The target was gamma-glutamylcyclotransferase from Burkholderiaceae.

Target sequence: MLRLVDMFFYGLHMDAAGLAKKGVHPRQPRIGYIRDHQIVVATKAVLTRADGKVAAGMVYALTHREIDRLYAGLDDYRAEAFIVQIDAPAQSDPVFIPALAMVHVAPCLHGALDADYITRLGAILTALGLPTSHLPHVG

Starting minibinder sequence: PDLGDFDDPDEAEEYLMDELADYALKDLAKYDDLQAPDFDAERYASNLAYRSYRAGMSFEDAIEFFRREVEAERRRR

All structures and binding outcomes described here were computed predictions, and none was measured.

In the first trial, there was reason to expect that M17->F + R43->E + N47->D made binding to the target far weaker. In the starting binder, M17 on helix 1 lay against target H64. On helix 2, N47 touched target L100, while R43 ran along the target's L4 to D6 strand and formed a salt bridge with D6. The variant could not be placed reliably. Two new carboxylates near target D6 may have been repelled, although no substitution was tested separately.

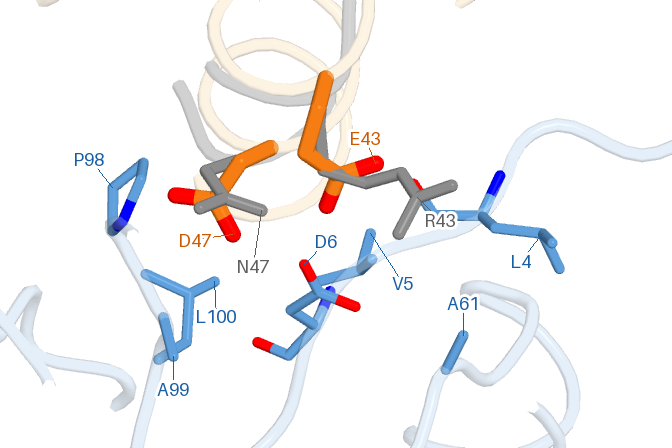
R43->E + N47->D laid onto the parent's pose near target D6 and L100, with old side chains in gray, new ones in orange and target residues in blue. Each close-up shows one of several predicted models, with close polar atoms joined by dashes; a bond that most other predictions lack is treated as absent in the text.

What R51->V did in trial 2, basically, was leave predicted binding about as it was. Binder R51 had rested on target A81 and L100, and valine kept both contacts, which suggested that this patch mainly used the arginine's aliphatic stem. The pose shifted and picked up other contacts, including a salt bridge from binder E42 to target R3, but the parent sequence stayed unchanged.

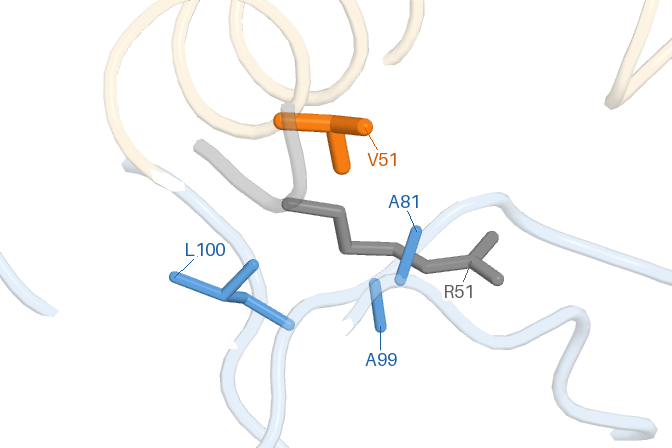
R51->V near target A81, A99 and L100, with the old binder laid onto the new pose.

Introduced into the parent sequence in trial 3, R43->D + S46->T + N47->S produced a large loss in predicted binding. Binder S46 had only grazed target R3, L4 and V5, between the firmer contacts of R43 and N47. No dependable complex emerged. As in the first trial, an acid replaced the arginine paired with target D6, a plausible but unisolated cause.

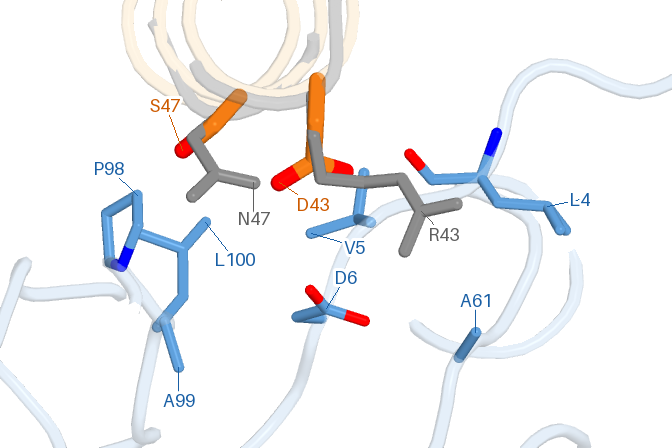
R43->D + N47->S laid onto the parent's pose beside target L4, V5, D6 and L100.

In trial 4, the binder carrying S46->D + N47->I + E60->R was predicted to bind far less well than the parent sequence. Binder E60, on helix 3, had made no consistent contact, so suspicion fell on positions 46 and 47, where a charge and a branched side chain may have fitted poorly against the target's strands. The modelled pose was too uncertain to check this.

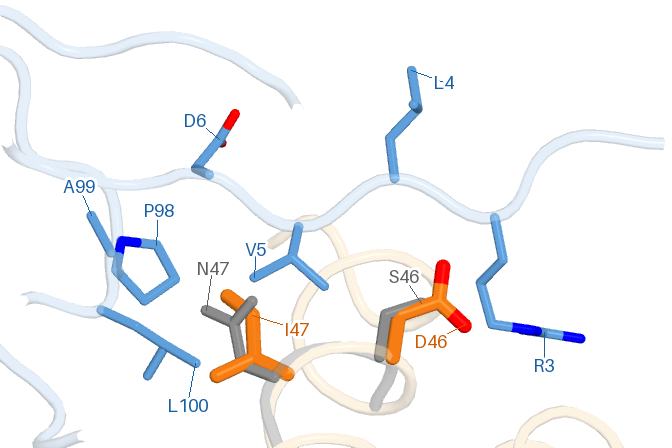
S46->D + N47->I laid onto the parent's pose near target R3 to D6 and P98 to L100.

For trial 5, there was reason to expect that E14->S + S46->Y + Y50->P made binding much weaker. Binder E14 had paired with target R65, and Y50 had nestled among target H64, I67, A79 and L100 while hydrogen-bonding to D68. The variant found no convincing position. Proline removed that ring and probably disturbed helix 2, though the lost charge at 14 or added bulk at 46 could also have contributed.

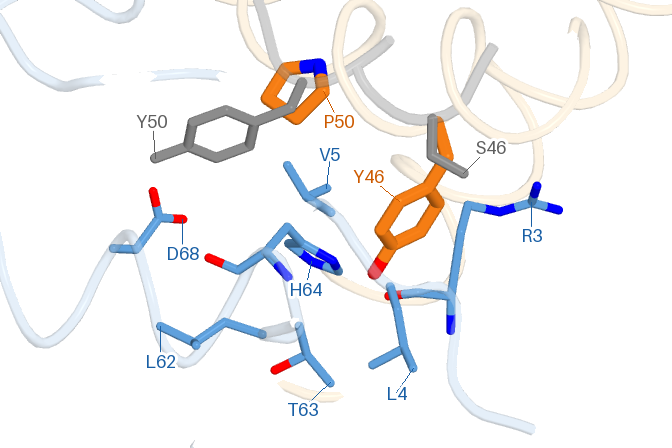
S46->Y + Y50->P laid onto the parent's pose near target R3, H64 and D68.

What E14->D did in trial 6 was boost predicted binding. The shorter acid on helix 1 kept the salt bridge to target R65 and added a hydrogen bond to target H64, apparently holding its carboxylate within reach of both. Elsewhere, binder E42 gained a salt bridge to target R3. This variant became the parent sequence.

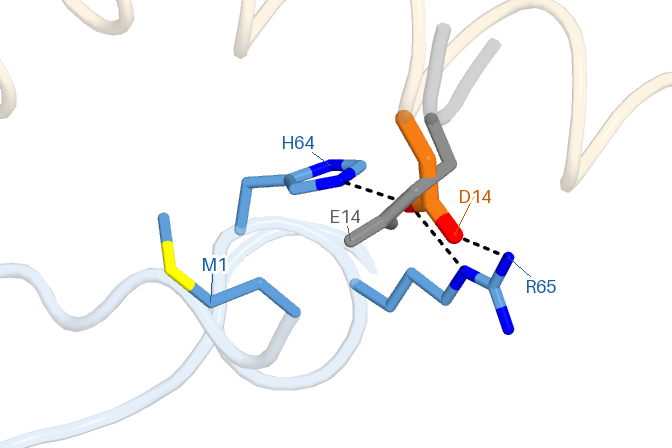
E14->D with target M1, H64 and R65.

Introduced in trial 7, D38->L produced a large gain in predicted binding. Neither residue at this binder loop position made lasting contact with the target, so local contacts did not explain the gain. Further away, binder Y50 reached target M102 and binder Y53 hydrogen-bonded to target D68, while binder D22 lost its salt bridge to target R3. The substitution was carried forward.

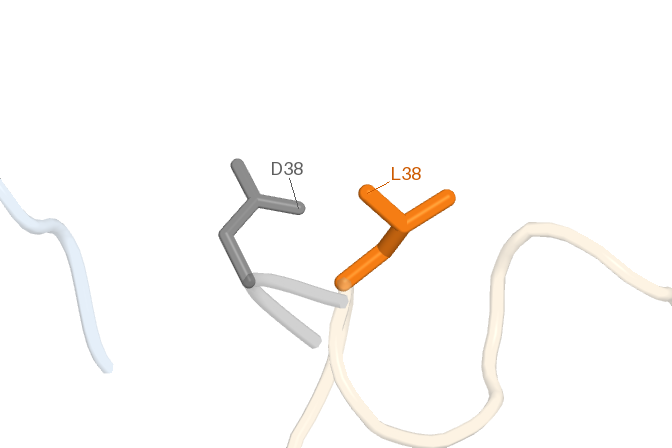
D38->L, with no target residue close enough to be drawn.

The binder carrying E13->F + L28->I + N47->Q, in trial 8, fell far short of the parent sequence in predicted binding. Binder E13 had touched target H64 near the like-charged D68, N47 had hydrogen-bonded to the backbone of target A99, and L28 had had no regular partner. Without a trustworthy pose, this trial alone could not assign the loss.

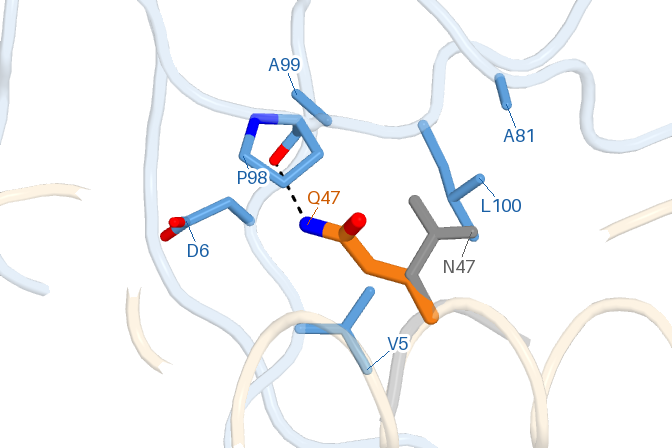
N47->Q among target V5, D6, P98, A99 and L100.

In trial 9, there was reason to expect that D14->E + S46->D + N47->T made binding far weaker. All three binder positions had supplied hydrogen bonds: D14 to target H64, S46 to target R3 and N47 to the target's A99 backbone. The variant's placement was unresolved. Returning to glutamate undid an earlier favorable substitution, but its share could not be separated from the helix 2 changes.

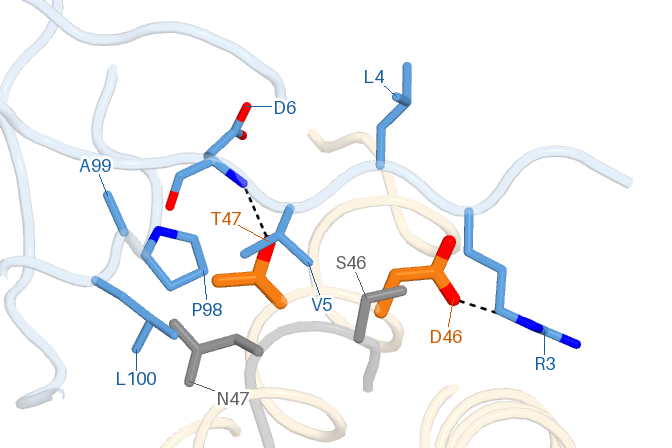
S46->D + N47->T near target R3, D6, A99 and L100.

What E13->F did on its own, in trial 10, was sharply reduce predicted binding. Removing an acid near target D68 might have seemed helpful, yet no reliable complex formed, and the old contacts did not explain why. On this parent sequence, the substitution was enough to produce a loss like that of trial 8.

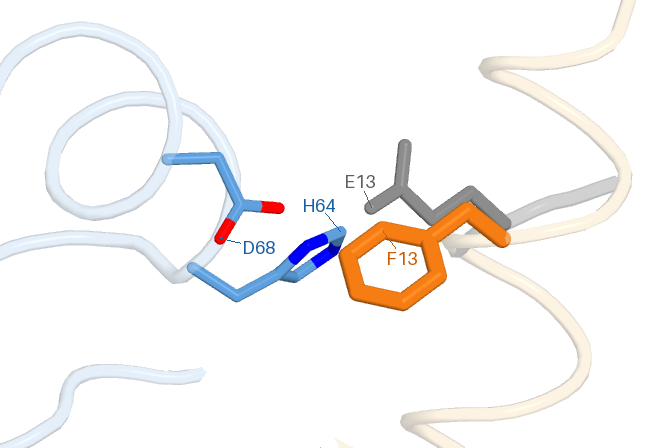
E13->F beside target H64 and D68.

Introduced into the parent sequence in trial 11, A21->K produced a loss in predicted binding. Both side chains lay against target R3 from helix 1, but lysine brought a positive charge toward that arginine and may have unsettled it. Target R3 lost its bonds to binder E42 and S46 and met D14 and M17 instead, while binder D14 gave up its hydrogen bond to target H64. Alanine was kept.

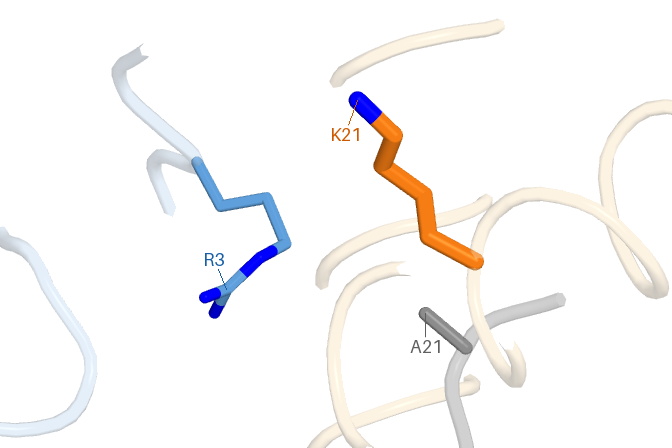
A21->K next to target R3.

In trial 12, the binder carrying L38->D + N47->Q + S52->A outperformed the parent sequence in predicted binding. Where N47 had bonded to the backbone of target A99, the longer glutamine reached the backbones of target D6 and P98 and lay against V5 and L100, bridging two strands. Positions 38 and 52 had no stable contacts before or after. Target R3 regained binder D22 but lost E42 and S46. Glutamine was the most visible explanation, though it was not isolated. All three substitutions were carried forward, returning position 38 to its starting aspartate.

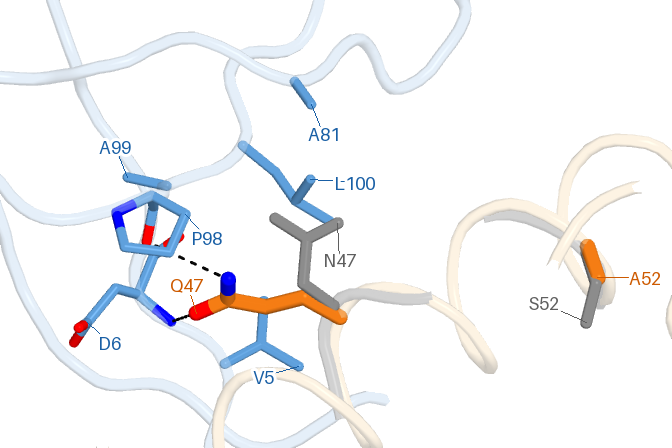
N47->Q + S52->A with target V5, D6, A81, P98 and L100.

For trial 13, there was reason to expect that E13->F + D32->P + F66->Q made binding stronger. Phenylalanine replaced an acid near target D68 and settled across target H64, R65 and D68. Binder positions 32, in a loop, and 66, on helix 3, held no steady contacts. Binder E42 recovered its salt bridge to target R3, and D14 traded its hydrogen bond with target H64 for packing against R65. Given trial 10, the ring's fit seemed to depend on its companion substitutions or on those of trial 12. The variant became the parent sequence.

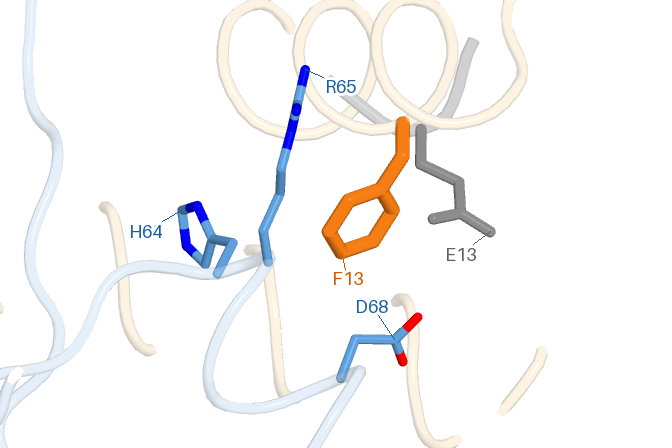
E13->F with target H64, R65 and D68.

What D10->K did in trial 14, basically, was leave predicted binding unchanged. Either residue leaned on target R65 from helix 1, suggesting that charge at this position mattered little in this background. Binder R54 gained contact with target Y71, while Y50 stopped packing against target D68. The substitution was not retained.

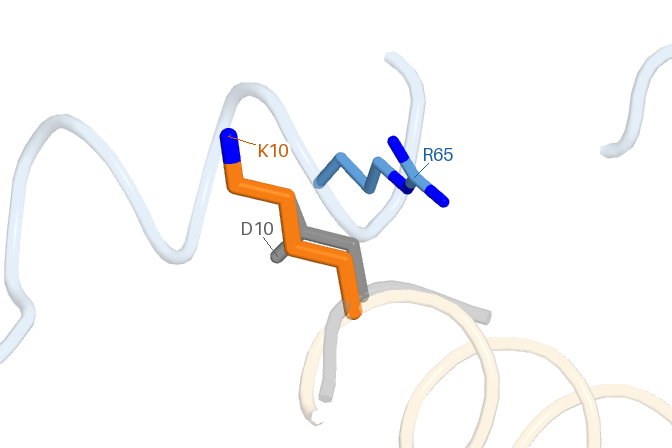
D10->K beside target R65.

Introduced in trial 15, Y44->F produced a large loss in predicted binding. The ring on helix 2 still sat on target P98, and the missing hydroxyl had had no identified partner on the target. Binder Q47 lost its hydrogen bond to the backbone of target D6 and gained packing against P98 and A99. That hinted at a rearrangement, but the contacts did not account for the size of the loss. Tyrosine stayed.

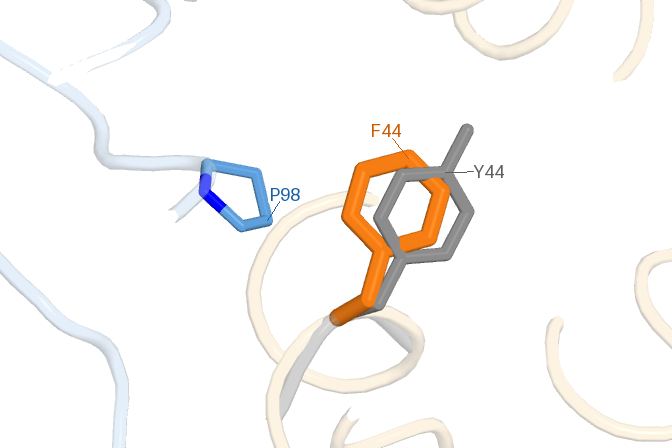
Y44->F next to target P98.

In trial 16, the binder carrying F13->W + R51->K + R54->M greatly underperformed the parent sequence in predicted binding. Tryptophan kept the partners of F13. Lysine gained a salt bridge to target E80 and kept L100, but left A79 and A81. Methionine still touched target A79 and M102, but could not replace the hydrogen bonds from R54 to the backbones of target Y71, L74 and Y77. Losing that network was the likeliest cause, although it was not tested alone.

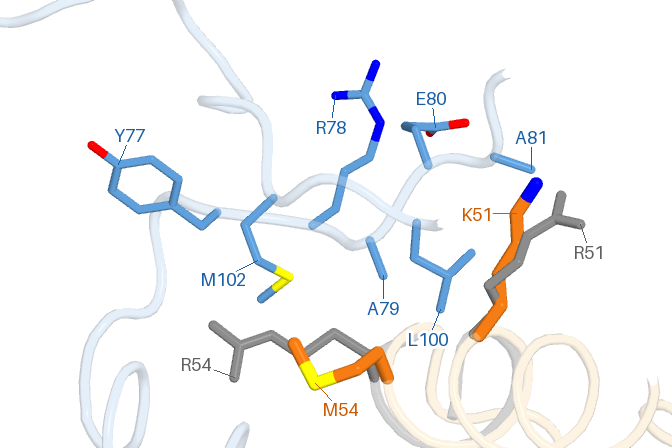
R51->K + R54->M near target Y77 to A81, L100 and M102.

The best design overall came from trial 13 and was predicted to bind far better than the start, from which it differed by E13->F + E14->D + D32->P + N47->Q + S52->A + F66->Q.

Final sequence: PDLGDFDDPDEAFDYLMDELADYALKDLAKYPDLQAPDFDAERYASQLAYRAYRAGMSFEDAIEFQRREVEAERRRR

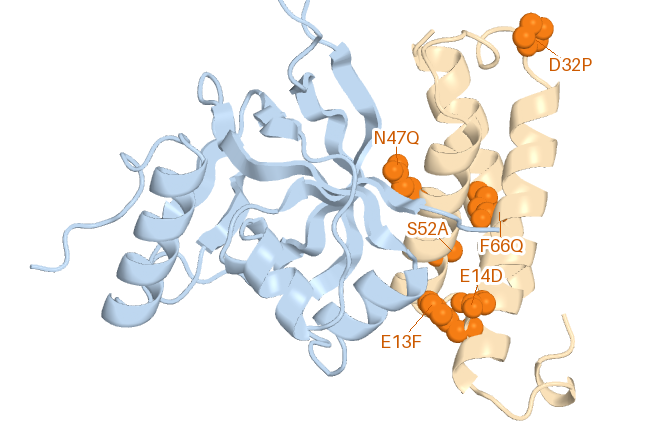
The whole final complex, with the target in pale blue, the binder in pale orange and side chains that differ from the start as orange spheres.

The predictions favored an interface carried by two binder helices. On helix 1, aspartate was preferred to glutamate at 14, facing target R65, with M17 against target H64. Phenylalanine at 13 covered the same target helix, but only in a suitable background. Binder acids D18, D22 and, from helix 2, E42 surrounded target R3, beside which a small residue at 21 fared better than lysine.

On helix 2, the favored design had arginine at 43 for target D6, tyrosine at 44 over target P98, and glutamine at 47 to bond with the target's backbone. It also had tyrosine at 50 among target H64, I67, D68 and L100, an aliphatic stretch of side chain at 51 for target A81 and L100, and arginine at 54 for the backbone around target L74. The predictions argued directly against removing the hydroxyl of binder Y44. From combined substitutions only, they also argued against acids at 43, larger or charged residues at 46, proline at 50 and the loss of hydrogen-bond donors at 54.